A lysine on one of the target's helices is the most distinctive residue of this site, with the binder gathered around both its side chain and its backbone. The target is a bacterial DUF4258 domain-containing protein, and the binder is a nanobody, numbered sequentially along its chain.

Target sequence: MRIIYTRHFCEQLEERKRNSPVPLTIELIEDTIKNPDLVMQDPKYSKREWRIKKVAGRCFKVIVEDMGKEIVAITLMFDRTLRRKGLCR

Starting nanobody: QVQLAESGGGLVQPGGSLRLSCSASGGDFAAMIMGWYRQAPGKQRELVASIFISRDSITNYADSVKGRFTISRDNVEKRVYLEMNNLKPEDTAVYYCNADVDYREYWGQGTQVTVSS

The predicted pose of the binder on its target:
């Protein structure tokens, strides 16, 4: 499985690093994509999935498009709503 | 802009049951994360139950209501329910429907639930 990072993803990664509660390493990102705690269908974009991992009490989310042989990483964030609602499992 | 309306509150004896309903309008229901909060007099508002609308197997409950309360949704009617069983006096509170969508949080007006003999 090959992971492709978009320009937008790279821009978001650099922005998120400035205030991240944990180091946003390639290892963490790829572990989240390959071994998520939870995978959810994006409710708005049918080709997108949310890959979610609980990290330091927070919900780390990477949004991807799974193309079979390749996964395109679209963006990333710590999802505050899933955390507040206790849905980060 | 989302509007939420609760119904189903009332007076019930200990051990009784009530079903709360919340209708949602003016937004993308399938994209919502919804829940029920409650606030008793003199206490802080607390989360009771939550649900991810697009995948209803993704739910959460406060420890104090687990096994007694069930959250569910109806995608056709755009409603969320809270089925409350084996009610106790400590469940007495105003219950609020809540929704998060598009980075905004919305609240209903609240419905009173009173559990008293």
């Amino acid at each position: 499985m090959r992971i492709i990072y978009t320009r937008h993803f790279c821009e978001q990664l650099e922005e998120r690093k400035r205030n991240s509660p944990v180091p946003l390493t390639i290892e963490l990102i790829e572990d989240t994509i390959k071994n998520p705690d939870l995978v959810m269908q994006d409710p708005k974009y049918s080709k997108r999935e949310w890959r979610i991992k609980k990290v330091a009490g927070r919900c780390f989310k990477v949004i991807v498009e799974d193309m079979g042989k390749e996964i395109v990483a679209i963006t990333l964030m710590f999802d505050r709503t899933l955390r507040r609602k206790g849905l980060c499992r | 802009q989302v509007q939420l309306a609760e119904s189903g509150g009332g007076l019930v004896q200990p051990g009784g049951s009530l079903r709360l309903s919340c209708s949602a309008s003016g937004g993308d229901f399938a994209a919502m994360i919804m829940g029920w909060y409650r606030q008793a007099p003199g206490k802080q508002r607390e989360l009771v139950a939550s649900i991810f609308i697009s995948r209803d197997s993704i739910t959460n409950y406060a420890d104090s209501v687990k096994g007694r309360f069930t959250i569910s949704r109806d995608n056709v009617e755009k409603r969320v329910y809270l089925e409350m069983n084996n009610l106790k006096p400590e469940d007495t509170a105003v219950y609020y429907c809540n929704a998060d969508v598009d980075y905004r949080e919305y609240w209903g007006q609240g419905t009173q639930v009173t559990v008293s003999s």

That lysine is target K85, which lies near T81 and R84 on the helix. The site also takes in a strand bearing L38 to Q41, the loop residues P43, K44, G86 and L87, and W50 on another strand. All structures and binding outcomes here are computed, and none has been measured. Each round makes one change to the parent, the best design so far.

## Round 1: S50D

Binder S50, in CDR2, lies against target K85 and hydrogen bonds to its backbone. Going by the prediction, S50D weakens binding sharply. The variant has no reliable pose. An acid near a lysine looks attractive, but aspartate is larger than serine and cannot donate a hydrogen bond, so it probably fits this spot badly.

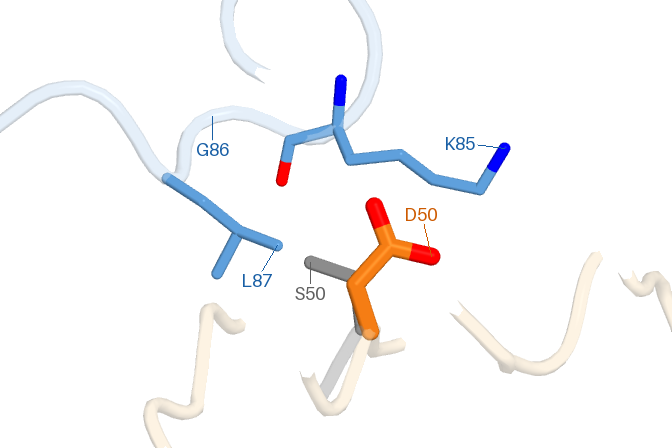
S50D laid onto the parent's pose, with the old side chain gray, the new one orange, and target K85, G86 and L87 blue. Throughout, dashed lines are the polar contacts of just the one model drawn; a bond that most other predictions lack is treated as absent in the text.

## Round 2: D100G

In CDR3, binder D100 touches target T81 and forms salt bridges with R84 and K85. The D100G variant's predicted binding is far weaker than the parent's, and the model cannot place it with confidence. Glycine likely leaves the helix's positive charges without their partner, and it may also loosen the loop.

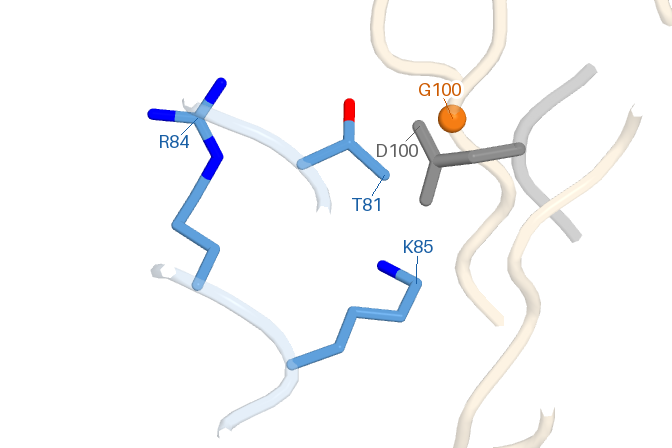
D100G beside target T81, R84 and K85.

## Round 3: S50I

This change puts isoleucine in place of the binder serine that bonds to the backbone of target K85. The computed verdict on S50I is much worse binding. No trustworthy complex emerges. A branched hydrocarbon offers no hydrogen bond and presumably needs more room than is available.

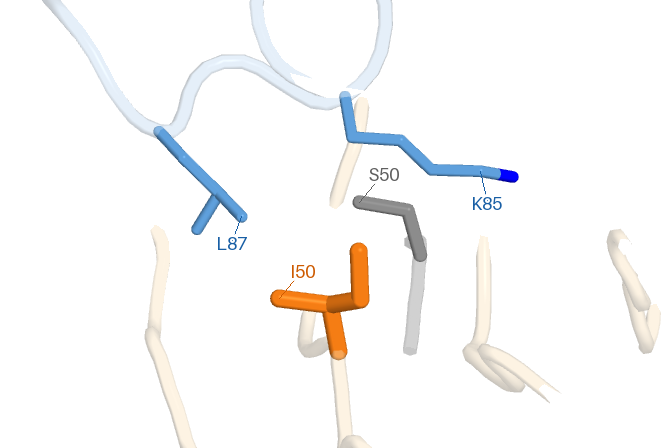
S50I with target K85 and L87.

## Round 4: S54R

Binder S54, in CDR2, only grazes target Q41. S54R is predicted to be affinity-lowering. The arginine rests on target P43 and hydrogen bonds to its backbone, but binder F52 loses its own contact with that proline. The long side chain may be gaining its hold at the expense of more useful aromatic packing.

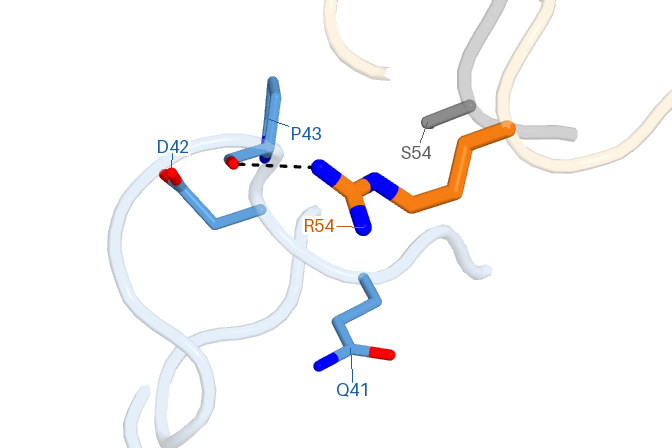
S54R near target Q41, D42 and P43.

## Round 5: I51L

Binder I51, also in CDR2, makes only glancing contact with target L87. With I51L, the nanobody is expected to bind less strongly. Leucine is just as marginal against L87, and binder R55 gains a contact with target M40. These contacts do not explain the loss.

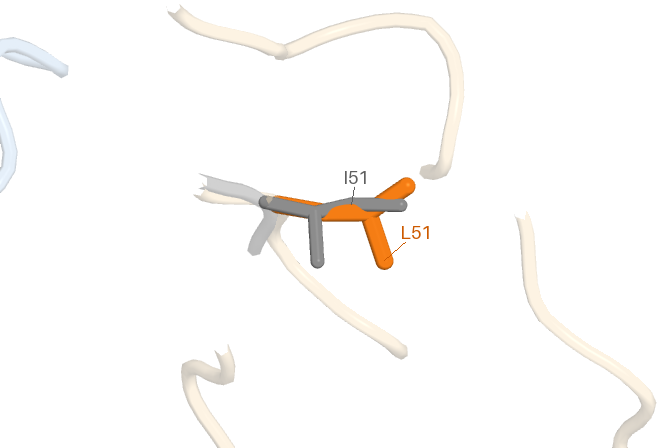
I51L, with no target residue close enough to draw.

## Round 6: T59W

Binder T59 sits at the end of CDR2, brushing target L87 and R89. The modelled affinity of T59W is lower than the parent's. Tryptophan still only skims the same residues, so its bulk buys no real packing. Why it does worse is unclear from the contacts.

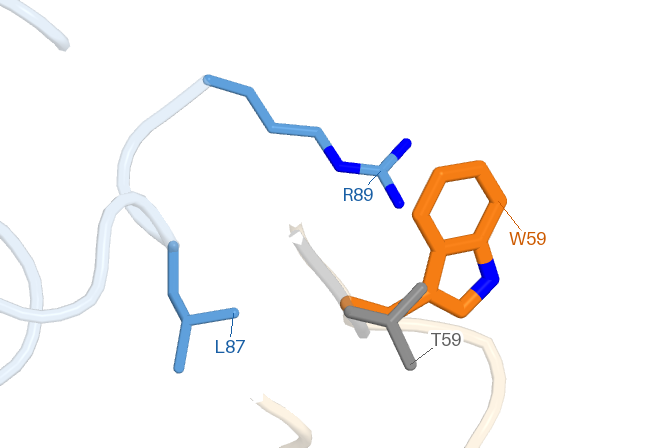
T59W alongside target L87 and R89.

## Round 7: S50M

Methionine now replaces binder S50 and its hydrogen bond to the target K85 backbone. The prediction is that S50M weakens binding greatly, and its pose is uncertain. Since a flexible chain fails just as the acidic and branched ones do, limited space and the missing hydroxyl are the likeliest shared causes.

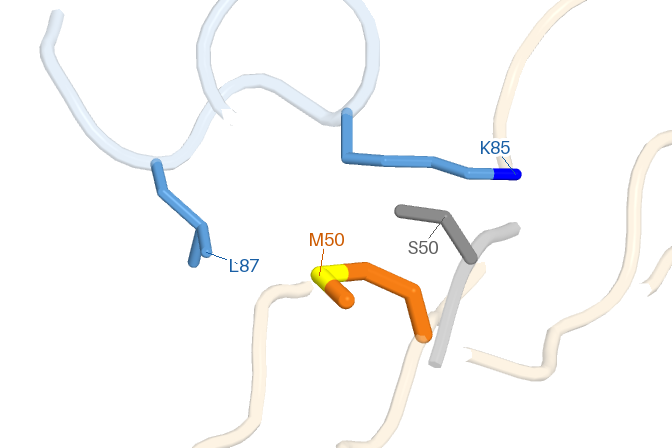
S50M with target K85 and L87.

## Round 8: R55Q

Binder R55, in CDR2, holds no consistent contact with the target. For R55Q, computed binding is stronger than the parent's. The glutamine hydrogen bonds to the backbone of target Q41, and binder A31 gains a contact with target K44. A neutral amide plausibly suits the exposed backbone of a strand, and shedding a positive charge may help near a site with several basic residues. R55Q is carried forward.

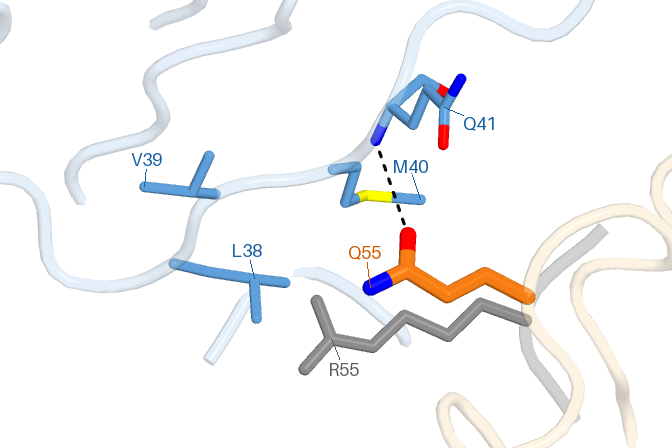
R55Q beside target L38, V39, M40 and Q41.

## Round 9: I58F

In the new parent, binder I58 of CDR2 lies against target M40 and L87. The predicted verdict on I58F is improved binding. Phenylalanine keeps M40 but gives up L87, while binder Q55 settles against target Q41 and binder N60 hydrogen bonds to target R89. Aromatic rings pair well with methionine, which may account for the gain, though the neighboring adjustments could contribute. The parent becomes R55Q+I58F.

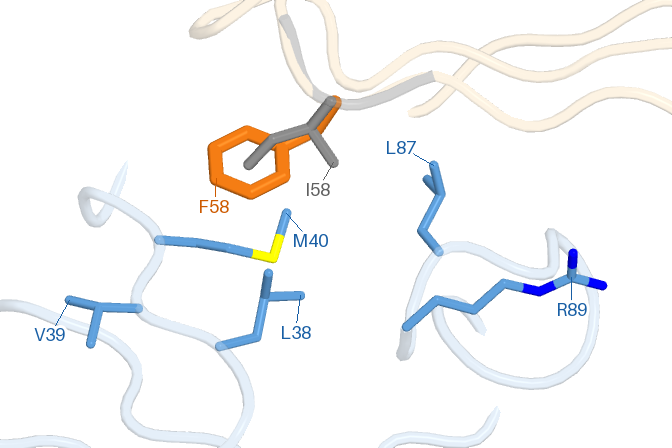
I58F with target L38, V39, M40, L87 and R89.

## Round 10: I33L

Binder I33, in CDR1, nestles against T81 and K85 on the target helix. I33L comes out of the modelling as severely affinity-lowering, with no dependable pose. Leucine has the same size and hydrophobicity, so shape is the likely issue: isoleucine branches closer to the backbone.

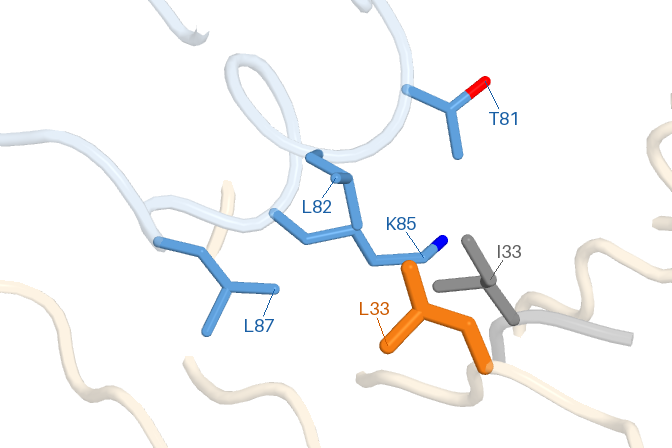
I33L facing target T81, L82, K85 and L87.

## Round 11: S57R

Binder S57 is a CDR2 residue with no lasting target contact. Given S57R, the nanobody is predicted to bind far less strongly. The complex cannot be modelled with confidence, and no lost contact at this position accounts for that. Added positive charge or a disturbed loop conformation could be responsible.

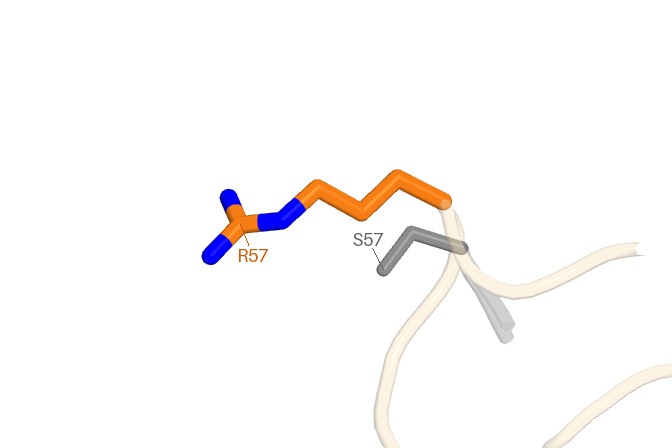
S57R, with no target residue within drawing range.

## Round 12: S54A

In the current parent, binder S54 rests on target P43. The computed affinity of S54A is higher than the parent's. Alanine keeps that contact, although the hydrogen bond from binder N60 to target R89 disappears. A methyl group probably suits the nonpolar proline ring better than a hydroxyl, without the crowding suspected for arginine. The parent becomes S54A+R55Q+I58F.

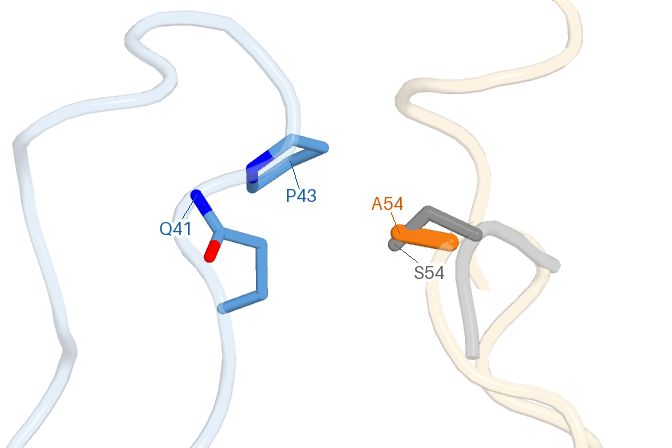
S54A next to target Q41 and P43.

## Round 13: I33N

Asparagine takes the place of binder I33, which contacts target T81 and K85. By the model's estimate, I33N weakens binding drastically and leaves no convincing pose. A polar amide is probably a poor partner for the hydrocarbon parts of those side chains. Like leucine, it also lacks isoleucine's early branch.

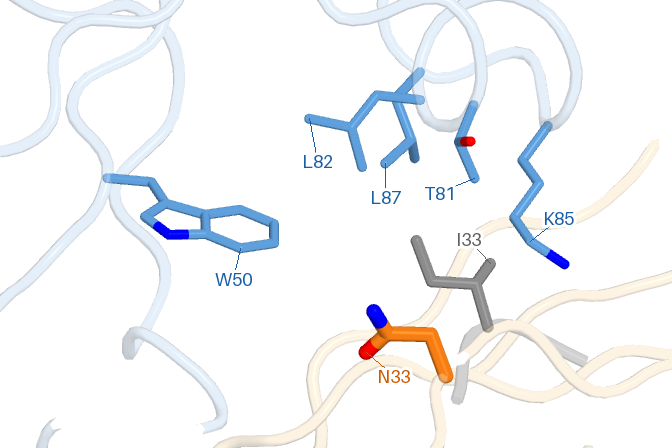
I33N among target W50, T81, L82, K85 and L87.

## Round 14: D56P

Binder D56, in CDR2, does not regularly reach the target. Predicted binding for D56P is about on par with the parent's. Proline stays clear of the target too, while binder N60 regains its hydrogen bond to target R89 and packs against it. The loop seems to tolerate proline here, and the R89 contact brings no evident benefit. The change is not kept.

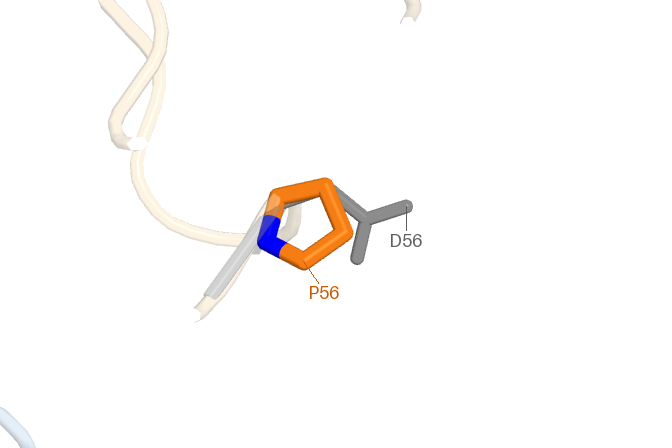
D56P, with no target residue near enough to show.

## Round 15: S50G

This change removes the side chain with which binder S50 meets target K85 and bonds to its backbone. The modelled verdict on S50G is worse binding, though the drop is milder than with the larger replacements in earlier rounds. Glycine makes only faint contact with target K85 and L87, and the hydrogen bond is gone. This suggests that being small preserves the pose, while the hydroxyl adds to the grip.

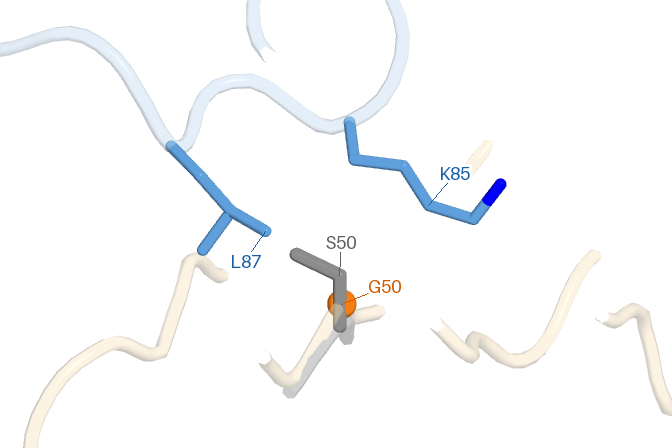
S50G with target K85 and L87.

## Round 16: F58Y

Binder F58 sits against target M40. F58Y is computed to be affinity-lowering. Tyrosine retains M40, reaches target L38 and hydrogen bonds to the backbone of target V39, so the contacts alone do not explain the decline. The new bond may not repay the cost of stripping water from the hydroxyl.

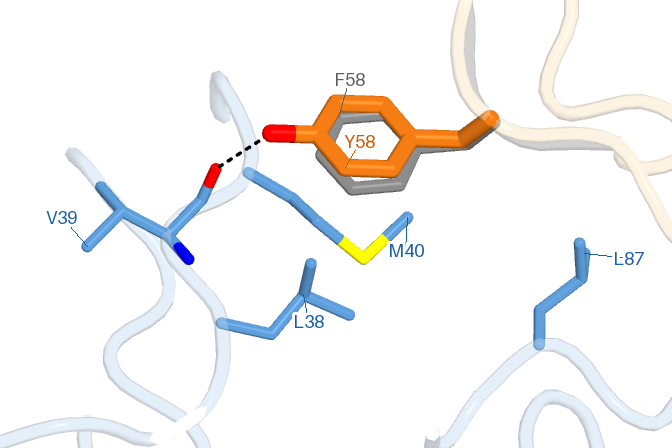
F58Y beside target L38, V39, M40 and L87.

## Round 17: F52P

Binder F52, in CDR2, spans target M40, P43 and W50. With F52P, the nanobody is expected to bind much less strongly. No credible pose is found. Proline cannot cover the same hydrophobic surface, and its constrained backbone may also distort CDR2.

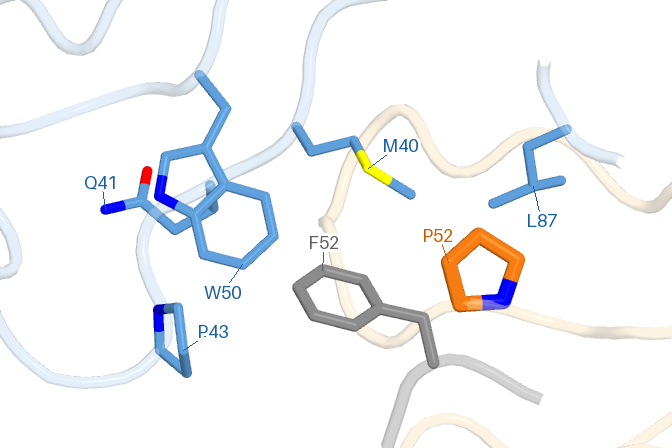
F52P with target M40, Q41, P43, W50 and L87.

## The resulting design

The best design overall is S54A+R55Q+I58F, which has a confidently modelled interface and is predicted to bind far better than the starting nanobody.

Final sequence: QVQLAESGGGLVQPGGSLRLSCSASGGDFAAMIMGWYRQAPGKQRELVASIFIAQDSFTNYADSVKGRFTISRDNVEKRVYLEMNNLKPEDTAVYYCNADVDYREYWGQGTQVTVSS

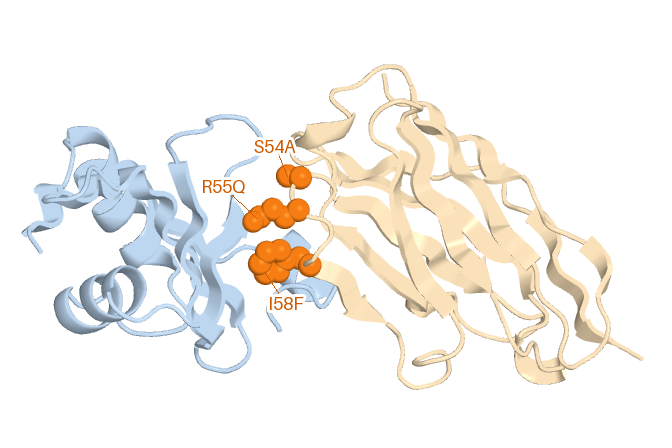
The whole final complex, with the target pale blue, the binder pale orange and the side chains that differ from the start as orange spheres.

## What this target wants

The predictions favor a close fit around target K85. That means serine at binder position 50 to bond to its backbone, isoleucine at 33 against T81 and K85, and aspartate at 100 to pair with R84 and K85. In the final model, binder Y37, L47, N60 and N98 also surround this lysine, and binder D102 forms a salt bridge with target K44, though no round tests those positions.

Across target M40, P43 and W50, the predictions favor phenylalanine at binder position 52. The gains come nearby in CDR2, from a small nonpolar residue at 54 against target P43, a neutral amide at 55 for the target Q41 backbone, and phenylalanine at 58 on target M40.

The models argue against enlarging binder position 50, reshaping 33, removing the acid at 100 or the aromatic ring at 52, and placing arginine at 54 or 57. Even positions with little target contact, such as 51 and 59, are not free to vary. An added hydrogen bond is not enough reason to keep a change, since both S54R and F58Y make one and are predicted to bind more weakly.